Nanobody edits at the surface of a Spo0A homolog

The nanobody covers a patch of a bacterial stage 0 sporulation protein A (Spo0A) homolog where a short strand lies between two helices. Aromatic side chains are exposed there, with charged residues around them.

Target sequence: MSKLNILIIEDDPQTVKLIKFILEKEDYSTISAKDGEEGLQMAREKKPDLIVLDLMLPGIDGYRVCEILKANPVTKEIPVVVLTALDTGVDFEKALEKKADWYITKPFEPQHLLKRVNYLIEKRKKDENK

Starting nanobody: QVQLAETGGGLVQPGGARTLSCAASESVSRMQAAGWYRQAPGKPRELVAEILANGSTTYGDSLKGRFTISRDNAANTVNLQMNNLAPEDTALYYCNAIMFEGRREYEYWGQGTQVTVSS

In silico complex, binder last:
């Protein structure tokens, strides 16, 4: 059985290293994209089992990346965990309307990211088996 | 602190239907996940249905096709429509929500509402 694959869309190399370490320690394989355009192409080509998406990207912003992923029949079923700096109550409501599957505020605890990645992958397995 | 209040429980005939409603003290549009769980006497609490902020749903294995979860932003409730009820559906039904407060997630539970299906 092959490992489940996670795409990380994040431009900060230290954050990418951290996320890879967290996920690979738990037997996920990872691939990464440094901007939204690369991320969108890799999502279509590699069809990962889950995407971790930083909203603060150079070029096309992460909100737009998430919208495109969820509108495209090839990628819309891939769970998306968003990393966001939006921790105010007012802006948080609007952030939740962007269709991601889960939102995690930065800075994040490694255990919290892993918990929600595992949760969404298990949810997807249940949906596929039904 | 978020307060969750369930309504809609009570005694029901086999084959009947019920809608459970969960009113929240905060906007339901702020919930990353909201759901219904149930616990029958002597059994562990189990998932009935869950709905994510993006509308994605998950149902307990024994419940597919009979139960529907929805979020009503206008009424500020999370609702569970239950159809074709049977005695094995007798349980205390709990509303659950997961929300941020600052940078931490918190899980909130209601006090529960009893649904009893006559045998």
């Amino acid at each position: 059985m092959s490992k489940l694959n996670i795409l990380i869309i994040e431009d900060d190399p230290q954050t990418v290293k951290l996320i890879k370490f967290i996920l690979e320690k738990e037997d996920y394989s990872t691939i990464s994209a440094k901007d939204g355009e690369e991320g969108l192409q890799m999502a279509r080509e590699k069809k990962p089992d889950l995407i971790v998406l930083d909203l603060m990207l150079p070029g096309i912003d992460g909100y737009r990346v998430c919208e495109i992923l969820k509108a495209n029949p090839v990628t819309k079923e891939i769970p998306v965990v968003v990393l966001t700096a939006l921790d105010t109550g007012v802006d948080f409501e609007k952030a939740l309307e962007k269709k991601a599957d889960w939102y995690i505020t930065k800075p994040f605890e490694p255990q919290h990211l892993l918990k929600r990645v595992n949760y969404l992958i298990e949810k997807r397995k249940k949906d596929e088996n039904k | 602190q978020v307060q969750l209040a369930e309504t809609g429980g009570g005694l029901v005939q086999p084959g009947g239907a019920r809608t459970l409603s969960c009113a929240a003290s905060e906007s339901v549009s702020r919930m990353q996940a909201a759901g219904w769980y149930r616990q029958a006497p002597g059994k562990p609490r189990e998932l009935v249905a869950e709905i994510l902020a993006n509308g994605s749903t998950t149902y307990g294995d024994s419940l597919k096709g009979r139960f529907t979860i929805s979020r009503d932003n206008a009424a500020n409730t999370v609702n569970l429509q239950m159809n074709n009820l049977a005695p094995e559906d007798t349980a205390l039904y709990y509303c659950n929500a997961i929300m941020f407060e600052g940078r931490r997630e918190y899980e909130y539970w209601g006090q529960g509402t009893q649904v009893t299906v006559s045998s």

Residues are numbered sequentially along each chain, without an antibody numbering scheme. At the start, the binder's CDR1 loop lies by target Glu93, Trp102 and Tyr103, CDR2 meets Tyr119 and Lys123, and CDR3 reaches from Phe92 to Arg116. All structures and binding effects described here are computed, not measured. Each candidate is made from and compared with the working design, the best one so far.

1. In R30G+G102S, the binder gives up Arg30, a CDR1 residue resting against target Glu93, and Gly102, a CDR3 residue with no steady contact. Predicted binding is essentially unchanged, so the working design stays. Gly30 only grazes target Phe92, Ser102 finds no lasting partner, and binder Gln32 loses its packing on target Tyr103. The arginine appears dispensable at this stage.

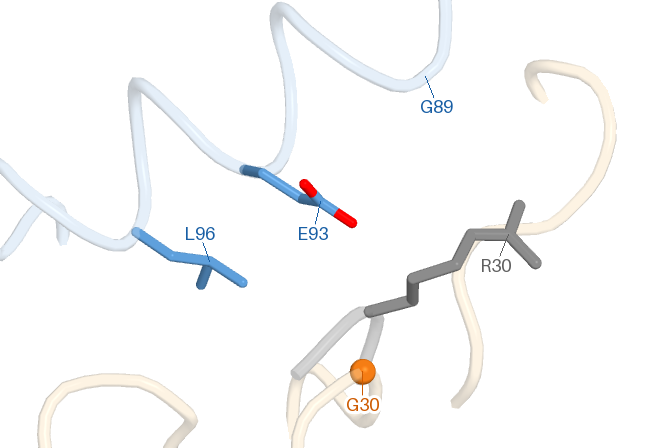
R30G is shown near target Gly89, Glu93 and Leu96, with the old side chain in gray, the new in orange and target residues in blue. These views use one predicted model apiece and draw its polar contacts as dashes; only those that persist from model to model count as bonds in the text.

2. E50G+L52Y alters two CDR2 residues: Glu50, which hydrogen-bonds to and lies against target Tyr119, and Leu52, which contacts target Trp102, Tyr119 and Lys123. The pair is predicted to diminish binding sharply and is dropped. No reliable binding arrangement emerges. Glycine removes a hydrogen bond while tyrosine may crowd its neighbours, and either could be responsible.

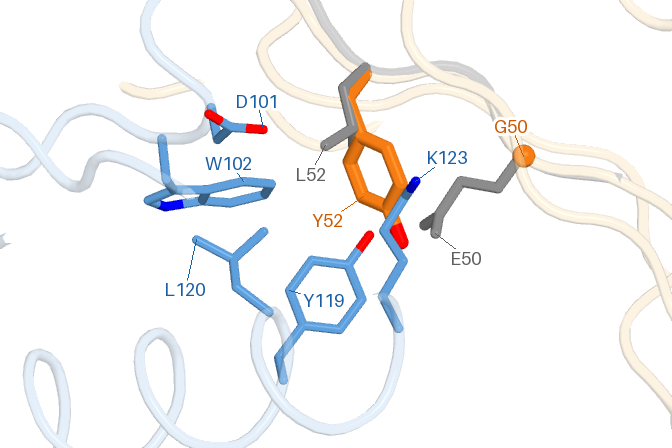
L52Y+E50G is overlaid on the earlier pose near target Trp102, Tyr119 and Lys123.

3. R30L+L52F replaces binder Arg30, beside target Glu93, and Leu52, among target Trp102, Tyr119 and Lys123. This candidate is expected to hurt binding and is set aside. Leu30 makes only glancing contact. Phe52 keeps the leucine's partners, but binder Asn54 no longer packs against target Ala100, and binder Thr58 loses its hydrogen bond to target Lys123. Since glycine was tolerated at position 30, the likelier cause is the ring nudging CDR2 out of place.

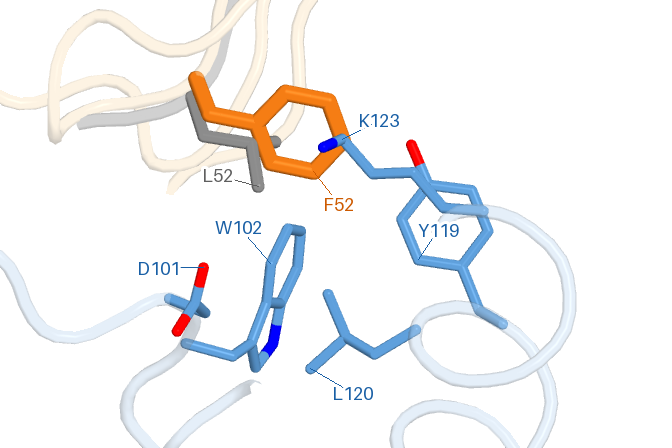
L52F is shown with target Trp102, Tyr119 and Lys123.

4. E50G+T58I removes two CDR2 hydrogen bonds, from Glu50 to target Tyr119 and from Thr58 to target Lys123. A large loss of binding is predicted, and the working design stands. The nanobody has no dependable placement. E50G has now appeared in two such candidates, which suggests that the glutamate matters, though neither isolates it.

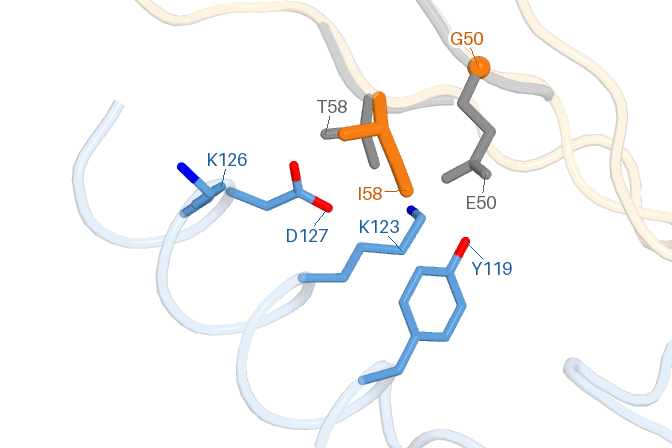
T58I+E50G is overlaid on the earlier pose beside target Tyr119, Lys123 and Lys126.

5. N54R+E105F edits CDR2 and CDR3. Binder Asn54 hydrogen-bonds to target Asp101 and the backbone of Lys99 and Ala100, while binder Glu105 hydrogen-bonds to target Trp102 and His112 and forms a salt bridge with Arg116. The edits are expected to hurt badly and are discarded. The complex cannot be modelled with confidence, plausibly because two polar networks are disrupted together: arginine is much longer than asparagine, and phenylalanine lacks the acid's oxygens.

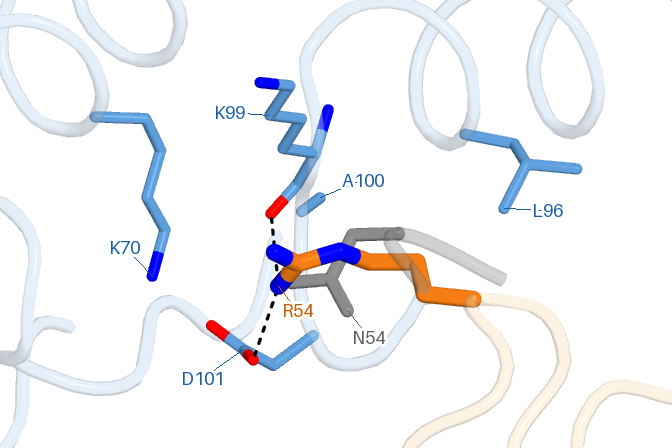
N54R is shown with target Lys99, Ala100 and Asp101.

6. Q32E+S56N changes CDR1 Gln32, which lies against target Trp102 and Tyr103 and hydrogen-bonds to the Tyr103 backbone, and CDR2 Ser56, which hydrogen-bonds to target Lys123. Predicted binding diminishes greatly, leaving the working design in place. No trustworthy pose results. Glutamate may put an unpaired charge where a neutral amide could donate a hydrogen bond, although the larger residue at 56 may also contribute.

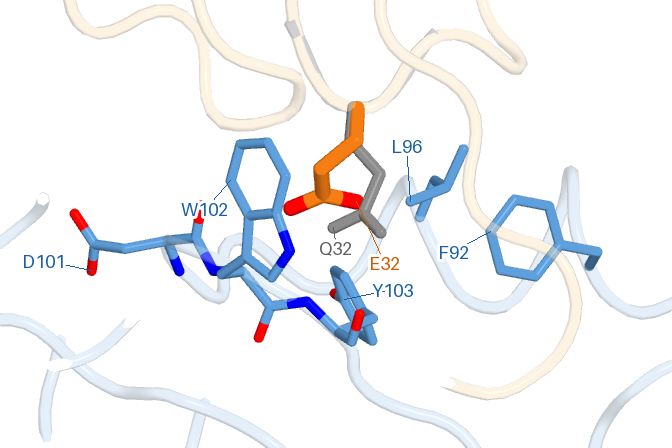
Q32E is overlaid on the earlier pose near target Phe92, Trp102 and Tyr103.

7. L52W+T58Q enlarges binder Leu52, which sits among target Trp102, Tyr119 and Lys123, and binder Thr58, a hydrogen-bond partner of that lysine. The combination is predicted to diminish binding severely and is not kept. Its placement on the target is uncertain. Three aromatic residues at position 52 have now accompanied losses, consistent with a poor fit for rings.

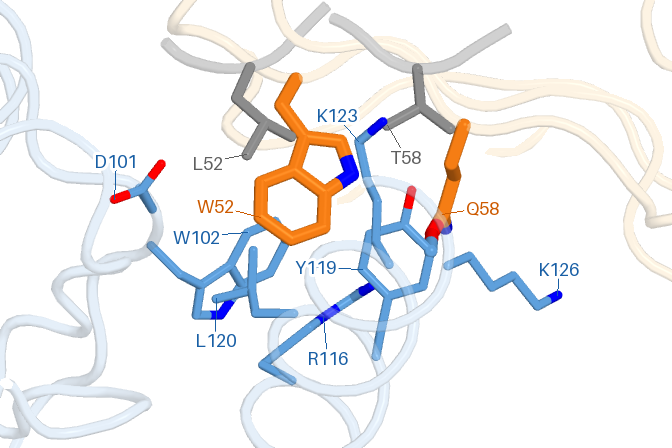
L52W+T58Q is shown with target Trp102, Tyr119, Lys123 and Lys126.

8. A33L+E105D lengthens CDR1 Ala33, which touches target Trp102, and shortens CDR3 Glu105, the partner of target Trp102, His112 and Arg116. It is predicted to boost binding and becomes the working design. Leu33 reaches both Trp102 and Tyr119 on the target. Asp105 retains the two hydrogen bonds but gives up the packing and salt bridge. Binder Gly102 gains a backbone hydrogen bond to target Thr105, while binder Thr58 loses its bond to Lys123. Fuller hydrophobic contact from leucine is a plausible source of the gain.

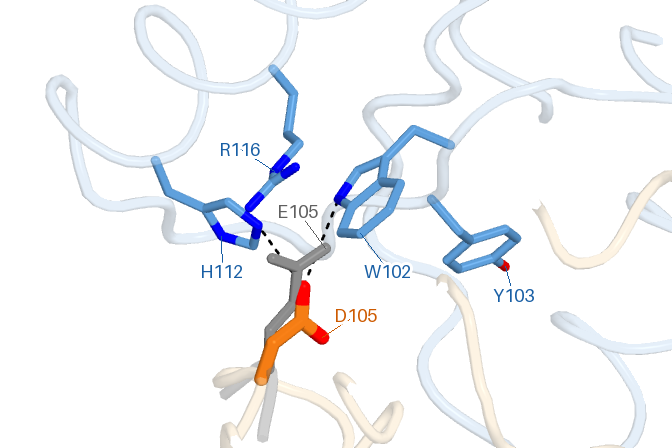
E105D is shown with target Trp102, His112 and Arg116.

9. Q32F+T58Y puts rings in place of binder Gln32, now against target Phe92, Trp102 and Tyr103, and binder Thr58, which only brushes target Tyr119 and Lys123. The candidate is expected to hurt considerably and is abandoned. It yields no convincing pose. Phenylalanine cannot make the glutamine's hydrogen bond to the Tyr103 backbone, which may matter more than added aromatic surface, but Tyr58 could share the blame.

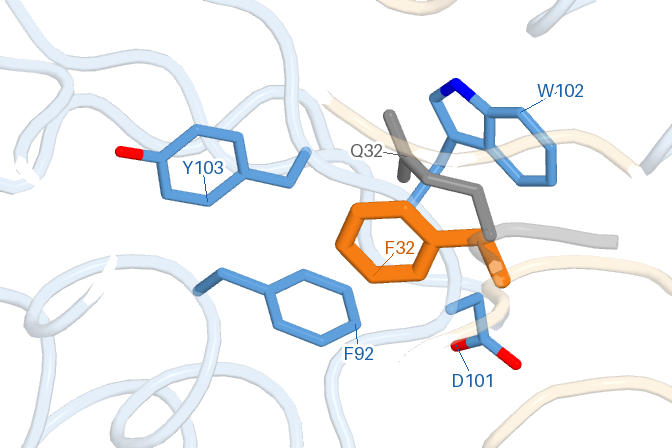
Q32F is shown with target Phe92, Trp102 and Tyr103.

10. F100L+D105E edits CDR3 at Phe100, which lies on target Phe92, Tyr103 and Thr105, and at Asp105, hydrogen-bonded to target Trp102 and His112. Binding is expected to stay about level, and the working design is retained. Leu100 loses contact with Tyr103, and binder Gly102 loses its bond to target Thr105, while Glu105 restores its packing and the Arg116 salt bridge. These changes may cancel, or each may matter little.

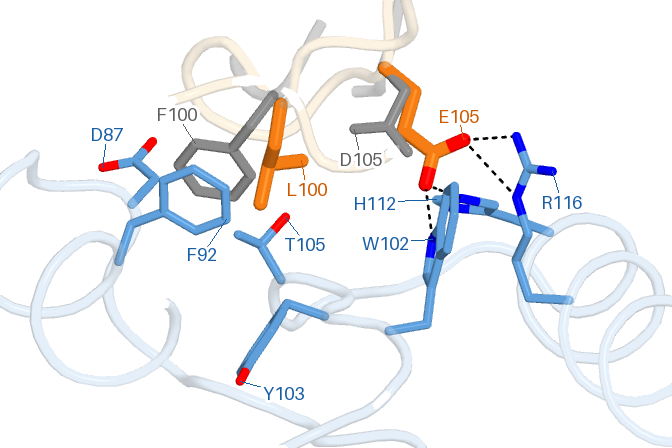
F100L+D105E is shown with target Phe92, Trp102, Tyr103, His112 and Arg116.

11. L52R+R103M replaces CDR2 Leu52, against target Trp102, Tyr119 and Lys123, and CDR3 Arg103, which touches target Pro107 and hydrogen-bonds through its backbone to Thr105. A steep fall in binding is predicted, so neither edit is carried forward. Met103 preserves both contacts. Arg52 hydrogen-bonds to Tyr119 but leaves Trp102 and Lys123, and binder Ser56 and Thr57 both lose their bonds to that lysine. A long, positive side chain beside Lys123 probably unsettles CDR2.

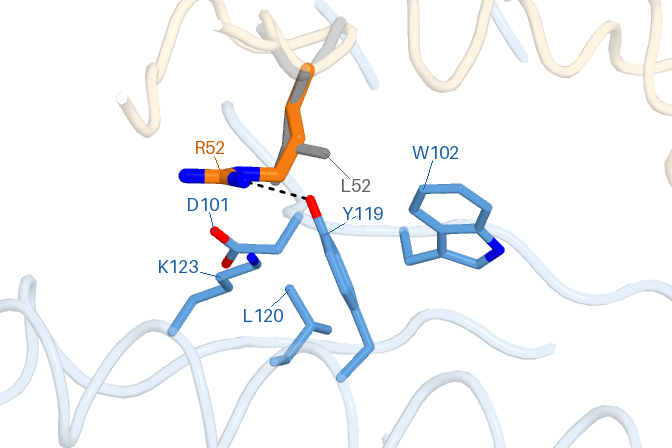
L52R is shown with target Trp102, Tyr119 and Lys123.

12. E50Y+D105N removes two binder acids: Glu50, hydrogen-bonded to target Tyr119, and Asp105, hydrogen-bonded to target Trp102 and His112. The pair is expected to hurt greatly and is rejected. The modelled nanobody shifts to another site, with Tyr50 on target Phe21 and Asn105 by target Asp12, Gln14 and Thr15. These contacts probably reflect loss of the original fit more than a useful alternative.

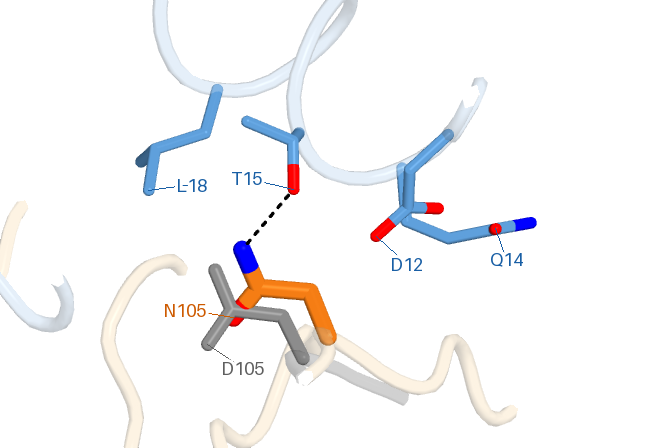
D105N is shown in an overlay of the two binders near target Asp12, Gln14 and Thr15.

13. S29R+T58N changes two residues at the fringe: CDR1 Ser29, which skims target Phe92, Glu93 and Leu96, and CDR2 Thr58, which skims target Tyr119 and Lys123. Together they are predicted to boost binding, and both enter the working design. Arg29 forms a salt bridge with Glu93, while Asn58 lies against Lys123 and hydrogen-bonds to target Lys126. Nearby, binder Leu52 trades target Trp102 for Asp101. Both edits supply a complementary polar partner, so either may account for the gain.

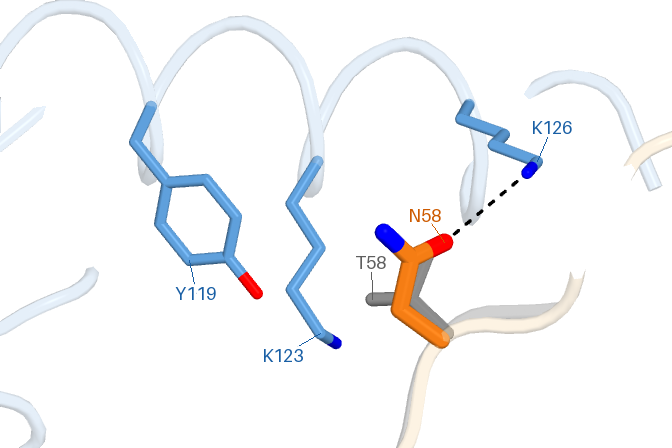
T58N is shown with target Tyr119, Lys123 and Lys126.

14. L52N+D105N places amides at binder Leu52, now against target Asp101, Tyr119 and Lys123, and binder Asp105, now only lightly touching target Trp102 and Tyr103. Predicted binding diminishes markedly, and the working design is unchanged. No credible pose is found. Asparagine is close to leucine in size, so hydrophobic character may matter at 52 as well as shape. However, D105N also featured in candidate 12, and the lost charge may contribute.

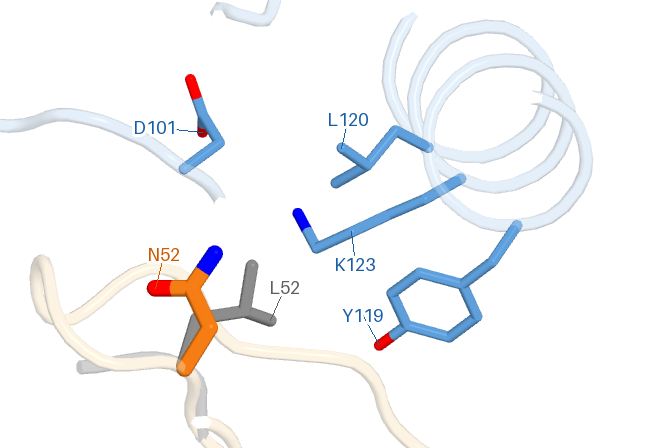
L52N is overlaid on the earlier pose near target Asp101, Tyr119 and Lys123.

15. Y59D+F100W replaces CDR2 Tyr59, whose backbone hydrogen-bonds to target Lys126, and CDR3 Phe100, which now covers target Asp87, Thr88, Phe92, Tyr103 and Thr105. This candidate is expected to help and becomes the working design. Asp59 keeps the backbone bond. Trp100 extends to target Gly89 and hydrogen-bonds to Thr105, though binder Arg103 loses its own bond to that threonine. The broader ring, with its NH donor, probably suits this patch, and an acid near Lys126 may also contribute.

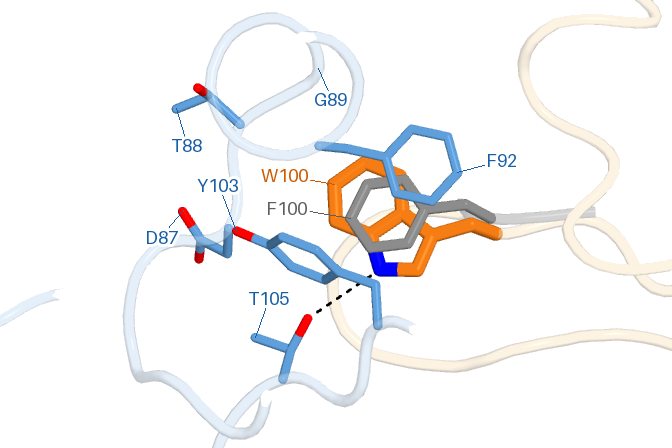
F100W is shown with target Asp87, Thr88, Gly89, Phe92, Tyr103 and Thr105.

The best design overall carries S29R+A33L+T58N+Y59D+F100W+E105D. It is predicted to bind far better than the starting nanobody, with a confidently modelled interface.

Final sequence: QVQLAETGGGLVQPGGARTLSCAASESVRRMQLAGWYRQAPGKPRELVAEILANGSTNDGDSLKGRFTISRDNAANTVNLQMNNLAPEDTALYYCNAIMWEGRRDYEYWGQGTQVTVSS

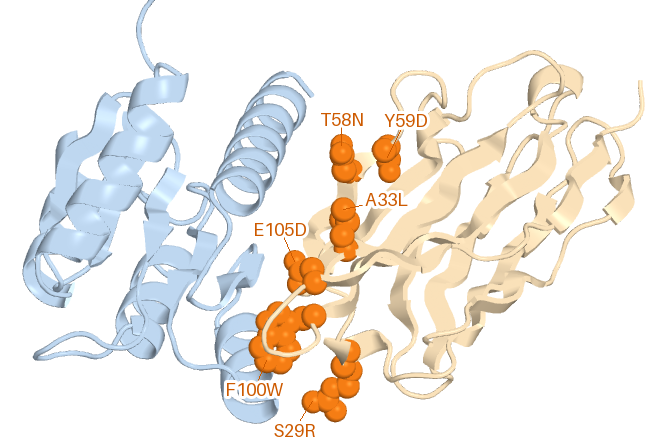
The final complex is shown with the target in pale blue, the binder in pale orange and side chains that differ from the start as orange spheres.

Because the edits came in pairs, preferences at single positions remain inferences. The predictions favor hydrophobic cover for the target's aromatic centre: binder Leu33 on Trp102 and Tyr119, Leu52 on Tyr119 and the stem of Lys123, and Trp100 over Phe92 and Tyr103. They also favor keeping the hydrogen bonds from binder Gln32 to the target Tyr103 backbone, from Glu50 to Tyr119, and from Asn54 to the target's 99–101 loop, along with an acid, of either length, at binder position 105 near target His112.

At the rim, the predictions favor arginine at binder position 29 facing target Glu93, and small polar or acidic residues at binder positions 56–59 along target Lys123 and Lys126. The changes to avoid, as computed, are aromatic, positive or amide side chains at binder position 52, loss of the acids at 50 and 105, replacement of Gln32 or Asn54, and bulky residues at 58.